Student: What chemical problem does this site on the DUF2442 domain-containing protein from Thiotrichales pose for a nanobody?

Tutor: It mixes greasy side chains on β-strands with acids and lysines, so a binder has to cover hydrophobic surface without stranding charges. All structures and binding effects here are computed and would need experimental confirmation.

Student: I'll number each chain sequentially, without an antibody scheme.

The target is: MLIINEAEYIKDYLIWVEFNNNTKGVADFTTIVNKEEFSSLKEQDRFIEYGLDDTIFWRIRNSKNQIIKELDLAPEYILDNLMVK

The starting nanobody is: QVQLQESGGGLVQAGGSLRLSCAASGSIKYIFLVGWYRQAPGKQRELVAHSIVGYPDDYADSVKGRFTISRDNAKNTVYLQMNSLKPEDTAVYYCNAFLSDDGEFLNPYWGQGTQVTVSS

Folding the sequences together gives this model.
């Protein structure tokens, strides 16, 4: 099963990632934040608050610190579509 | 295999200038992203400047207007011009690069660091 072991924010919508198959590189999420279901991540404050649990995910919280939405991407999607070459 | 080598550090009086170099050697197709970081004793490593292909250069607030990042792609070398140096700029400076080598994707590399000491 492909998973993301490490992730580090770089700038804008760029995150460095390392997969469990020893592949690593820079993933560019610009096309993702332009999709309707991910458009809340256009705001940099929200984009940089990602978590890592086998893949990159985002939790959107209300003012009472309650999770109101979770967004994620499959590791295979990131590897196949978002890696800078 | 790719290696990064920093140079240009040293001792300088406050108000002075230094130019750091980060030379990349080995099989390199291009450098996508380069960053300068610094670490003072007892502090965490912090970003100083980024240069990313297709993006404006970016600087930490503490160095804006004093430091300038630049590239010489023909030499695979990146520079950090540091002007109006202050004692709080004293640190070990590291270059980091994400570059295209013989792999499919970009790979990160770090230099070993160069000491900058600014006396008052």
């Amino acid at each position: 099963m492909l998973i993301i072991n490490e992730a580090e924010y770089i700038k804008d919508y760029l995150i460095w990632v390392e997969f469990n198959n020893n592949t690593k590189g820079v993933a560019d999420f610009t096309t993702i934040v332009n999709k309707e279901e991910f458009s809340s991540l256009k705001e940099q404050d929200r984009f940089i608050e990602y978590g890592l649990d086998d893949t990159i995910f985002w939790r959107i919280r209300n003012s009472k610190n309650q999770i109101i939405k979770e967004l994620d991407l499959a590791p295979e999607y990131i590897l196949d579509n978002l890696m800078v070459k | 295999q790719v290696q990064l080598q920093e140079s240009g550090g040293g001792l300088v009086q406050a108000g002075g200038s230094l130019r750091l170099s980060c030379a990349a050697s080995g099989s390199i197709k291009y450098i996508f992203l380069v960053g300068w970081y610094r670490q003072a004793p007892g502090k965490q490593r912090e970003l100083v400047a980024h240069s990313i292909v297709g993006y404006p250069d970016d600087y930490a607030d503490s160095v804006k207007g004093r430091f300038t990042i630049s590239r010489d792609n023909a030499k695979n070398t990146v520079y950090l011009q540091m002007n109006s140096l202050k004692p709080e700029d004293t640190a070990v400076y590291y270059c980091n690069a994400f570059l295209s080598d013989d792999g499919e994707f970009l790979n990160p590399y770090w230099g070993q660091g160069t000491q900058v000491t600014v006396s008052s």

What does L106F do in the binder's CDR3?

Tutor: Leu106 rests against the target's Val26 and Val84. The replacement gives a predicted loss. No reliable binding mode emerges, so a poor fit for the ring is only a guess.

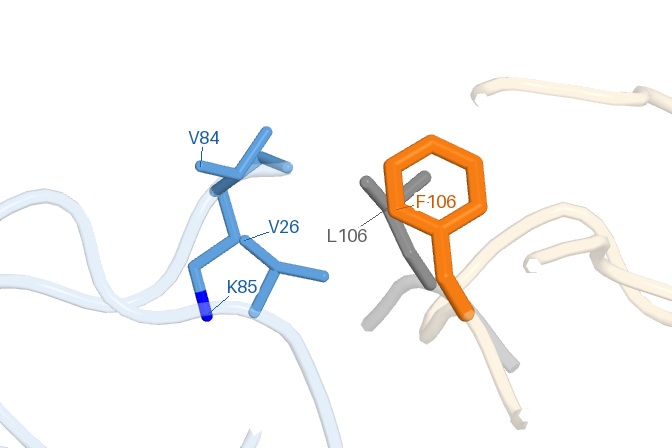
L106F near Val26, Val84 and Lys85, with the old side chain gray, the new one orange and target residues blue. The close-ups each come from a single predicted structure, whose polar contacts are dashed; the discussion ignores those that don't recur across predictions.

Student: What about F32S+I52L+F105L?

Tutor: In CDR1, Phe32 touches the target's Leu14 and Val84. In CDR2, Ile52 meets Lys11 and Leu14, while CDR3's Phe105 contacts Thr23, Leu79, Met83 and Lys85. The variant is predicted to bind far worse. Its placement is uncertain; losing aromatic surface may hurt, but no single replacement can be blamed.

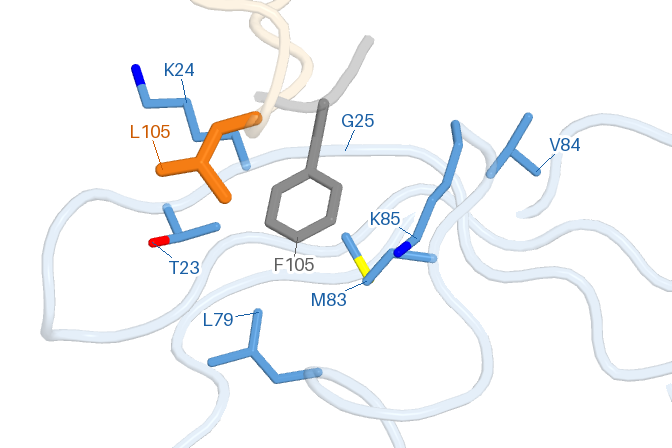
F105L with target residues including Thr23, Leu79, Met83 and Lys85.

Student: And I52V alone?

Tutor: Ile52 lies against the target's Lys11 and Leu14. Trimming it to valine is predicted to weaken binding, with no dependable structure to show why.

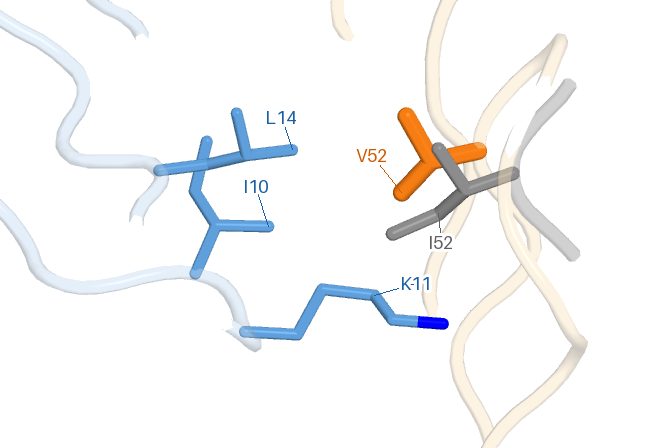
I52V beside the target's Ile10, Lys11 and Leu14.

Student: How does Y30G fare in CDR1?

Tutor: Tyr30 leans on the target's Lys85 and hydrogen-bonds to its backbone. Glycine scores below the starting design. The complex is unresolved, but removing the side chain plausibly costs that bond and loosens the loop.

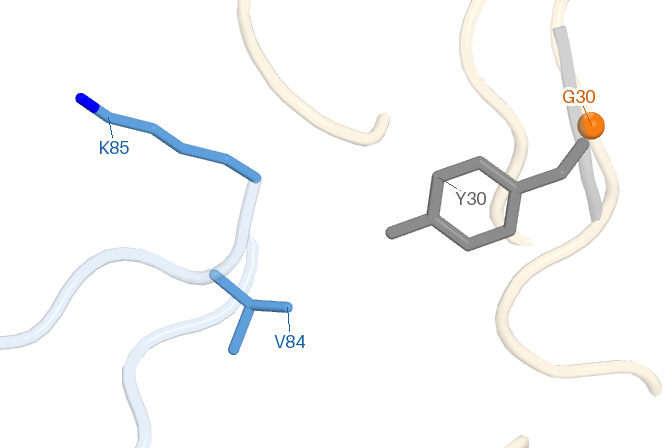
Y30G near the target's Val84 and Lys85.

Student: What happens with Y55R in CDR2?

Tutor: Tyr55 touches the target's Asp12. The modelled interaction gets much stronger, making this the best design so far. Arg55 forms salt bridges with Asp12 and Asp28 and lies against Leu14. Its positive charge probably satisfies these acids as a neutral ring cannot.

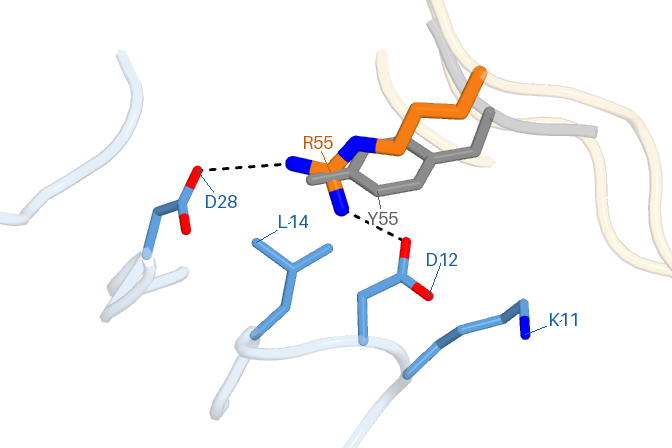
Y55R among the target's Lys11, Asp12, Leu14 and Asp28.

Student: Keeping Arg55, what does Y30R+I52V+F105Y do?

Tutor: Tyr30 contacts the target's Lys85 and bonds to its backbone, Ile52 now touches just Lys11, and Phe105 meets Thr23, Leu79, Met83 and Lys85. Together they bring a predicted gain, and all three are carried forward.

Arg30 keeps the backbone bond, Val52 still meets Lys11, and Tyr105 retains its neighbours except Leu79. The binder's Asp58 loses its packing against Lys11. In CDR3, Glu104 gains a salt bridge to the target's Lys85, Leu106 pairs backbone to backbone with Val26, and Asn107 hydrogen-bonds to Trp16. A better-seated loop may explain the result, though this round cannot divide the credit.

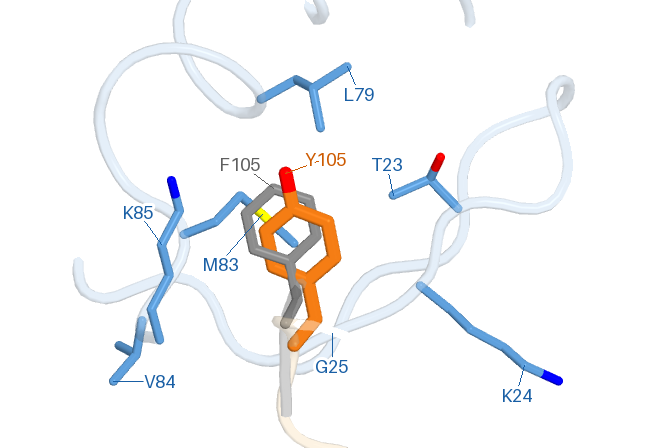
F105Y with target residues including Thr23, Leu79, Met83 and Lys85.

Student: Suppose we reverse one of those with Y105F?

Tutor: Tyr105 sits against the target's Thr23, Met83 and Lys85. The predicted loss is large, and the binder has no clear placement. The hydroxyl seems to matter in this background, although no hydrogen bond from it accounts for that.

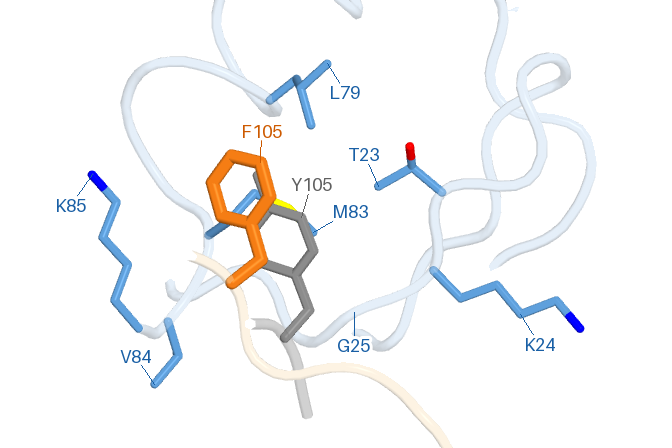
Y105F near the target's Thr23, Leu79, Met83 and Lys85.

Student: What does L106F do on the best design so far?

Tutor: Leu106 touches the target's Val26 and Val84 and has its backbone bond to Val26. This time phenylalanine is predicted to strengthen binding, and it stays. The bond persists, the ring lies against Val84 and Lys85, and the binder's Glu104 also nestles against Lys85. The contrast with round one suggests that the ring pays off only once other replacements have settled the interface.

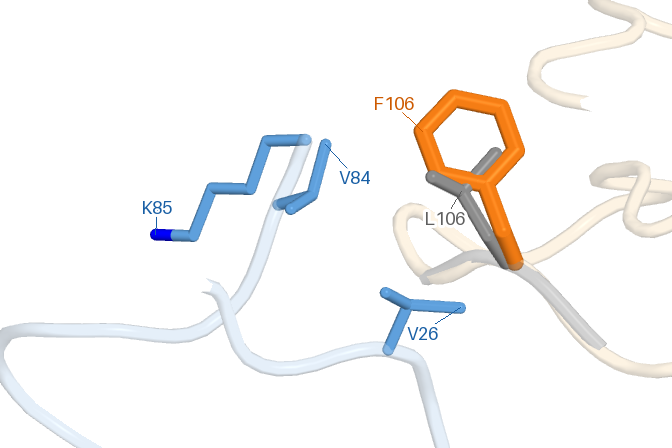
L106F beside the target's Val26, Val84 and Lys85.

Student: And Y105L next door?

Tutor: Tyr105 contacts the target's Thr23, Met83 and Lys85. Leucine scores far below it. Leu105 touches Lys24 instead of Thr23, keeping Met83 and Lys85, and Glu104 no longer packs against Lys85. Since phenylalanine also falls short, hydrophobicity alone is probably insufficient here.

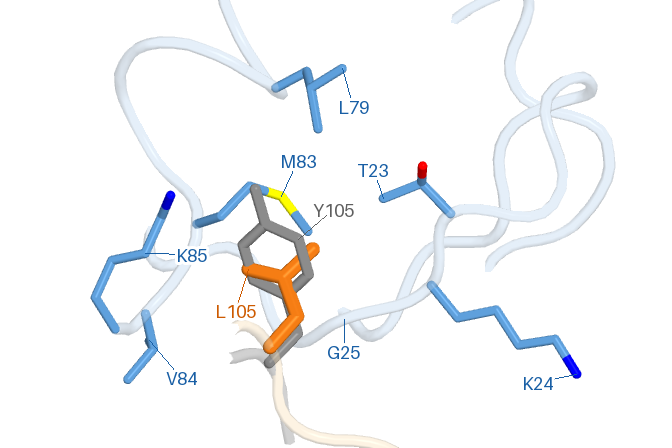
Y105L near the target's Thr23, Lys24, Met83 and Lys85.

Student: What about N107Y in the same loop?

Tutor: Asn107 hydrogen-bonds to the target's Trp16 and to the backbone of Lys24, a residue it also rests against. With tyrosine, the modelled interaction gets much weaker. No trustworthy arrangement appears, but a bulky ring is unlikely to reproduce the small amide's bonding geometry.

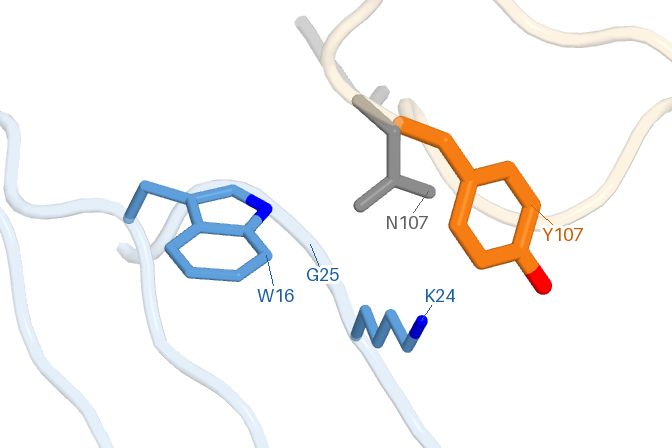
N107Y by the target's Trp16, Lys24 and Gly25.

Student: How does F106V compare?

Tutor: Phe106 lies on the target's Val84 and Lys85, its backbone bonded to Val26. Valine is predicted to bind worse. It touches all three and adds a backbone bond to Val84, yet the binder's Leu33 loses Ile10, Arg55 loses Leu14 and Phe98 loses Trp16. The smaller residue may shift the binder, trading distant packing for a local bond.

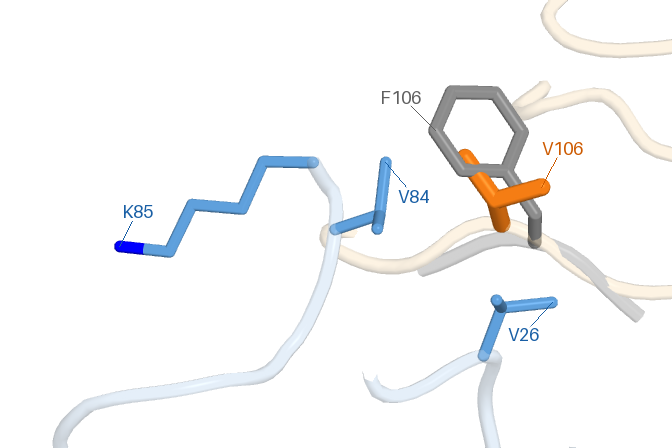
F106V with the target's Val26, Val84 and Lys85.

Student: What comes of L33S+R55H+F106Y?

Tutor: Leu33 in CDR1 touches the target's Ile10 and Lys11, Arg55 bridges Asp12 and Asp28, and Phe106 covers Val84 and Lys85. The set brings a large predicted loss. The geometry is uncertain; mostly neutral histidine could forfeit the salt bridges, but the other replacements may contribute.

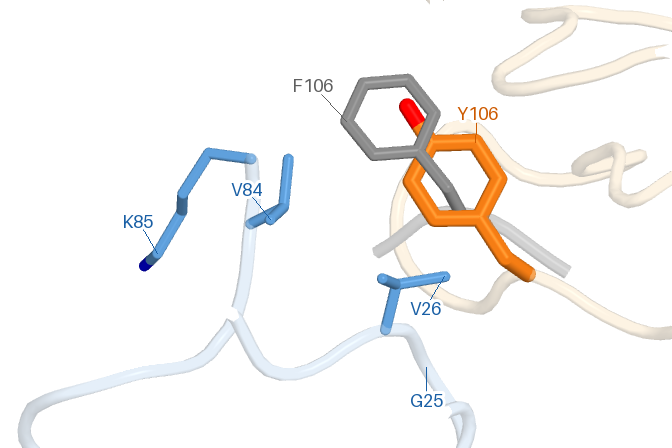
F106Y near the target's Gly25, Val26, Val84 and Lys85.

Student: And P108K in CDR3?

Tutor: Pro108 rests on the target's Trp16. The replacement is predicted to weaken binding greatly. Lys108 keeps that contact and forms salt bridges with Glu6 and Glu8. The binder's Phe32 gains Val26 and Arg55 presses closer to Lys11 and Asp12, but Leu33 and His50 lose Lys11, and Phe98 loses Val26. Proline's rigidity may hold the loop in a way that exposed salt bridges cannot make up for.

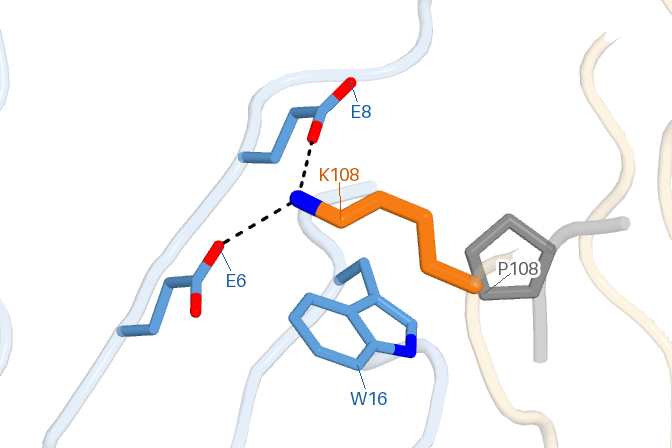
P108K with the target's Glu6, Glu8 and Trp16.

Student: What does H50M+D58Y+F106W do?

Tutor: In CDR2, His50 touches the target's Lys11, and Asp58 forms a salt bridge with that lysine while sitting near the like-charged Asp12. Phe106 covers Val84 and Lys85. This variant scores far below the best design so far. Without a credible complex, the lost salt bridge and the added bulk both remain suspects.

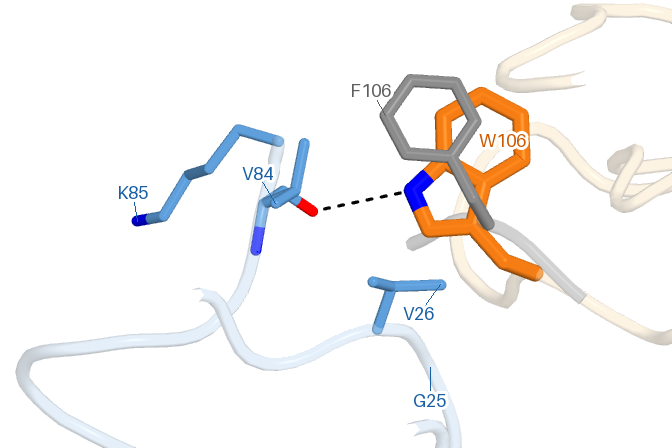
F106W near the target's Gly25, Val26, Val84 and Lys85.

Student: How about F32W?

Tutor: Phe32 contacts the target's Leu14 and Val84. Predicted binding is essentially unchanged, so phenylalanine stays. Trp32 keeps both contacts and reaches Val26, suggesting room for a larger ring but little reward.

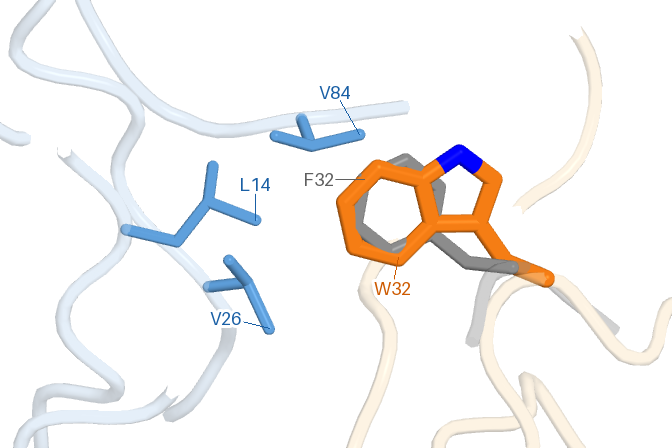
F32W among the target's Leu14, Val26 and Val84.

Student: And F106S?

Tutor: Phe106 has its ring against the target's Val84 and Lys85 and its backbone bonded to Val26. Serine is predicted to bind much worse. Its position cannot be pinned down, but a small polar side chain would presumably leave that surface uncovered.

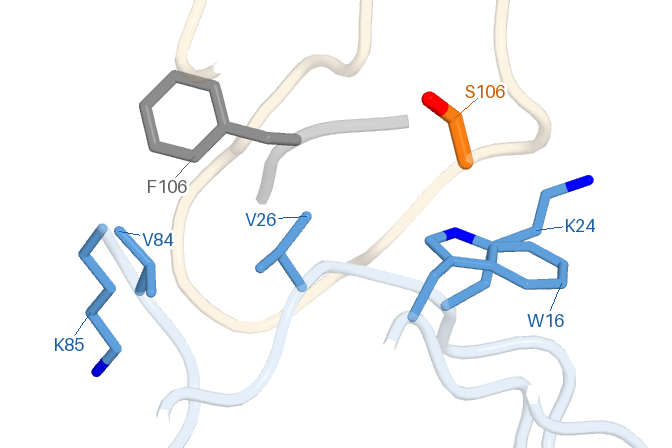
F106S laid onto the earlier design's pose, near the target's Trp16, Lys24, Val26, Val84 and Lys85.

Student: Which design comes out best overall?

Tutor: The one from round eight, carrying Y30R+I52V+Y55R+F105Y+L106F. It is predicted to bind far better than the start, with a confidently modelled interface.

Its sequence is: QVQLQESGGGLVQAGGSLRLSCAASGSIKRIFLVGWYRQAPGKQRELVAHSVVGRPDDYADSVKGRFTISRDNAKNTVYLQMNSLKPEDTAVYYCNAFLSDDGEYFNPYWGQGTQVTVSS

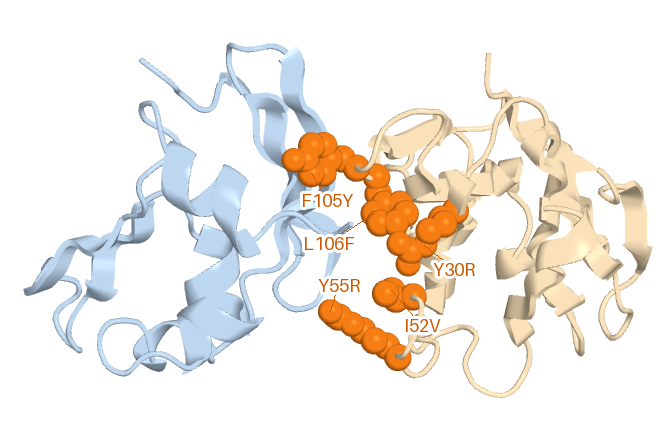
The whole final complex, with the target pale blue, the binder pale orange and side chains that differ from the start as orange spheres.

Student: So what does this target want from a binder?

Tutor: The predictions favor arginine at binder position 55, facing the target's Asp12 and Asp28. In CDR3 they favor tyrosine at 105 against Thr23, Met83 and Lys85, asparagine at 107 bonding to Trp16 and Lys24, and proline at 108 on Trp16. Position 106 pairs with the backbone of Val26 and prefers phenylalanine once the earlier replacements are present.

Around these, the model has the binder's Phe32, Leu33 and Phe98 covering hydrophobic strand residues, Asp58 and Glu104 pairing with the target's Lys11 and Lys85, and Arg30 bonding to the Lys85 backbone. Position 32 accepts either phenylalanine or tryptophan.

The predictions argue against glycine at 30, small side chains at 106, dropping the hydroxyl at 105, a bulky ring at 107, and trading the proline at 108 for extra salt bridges.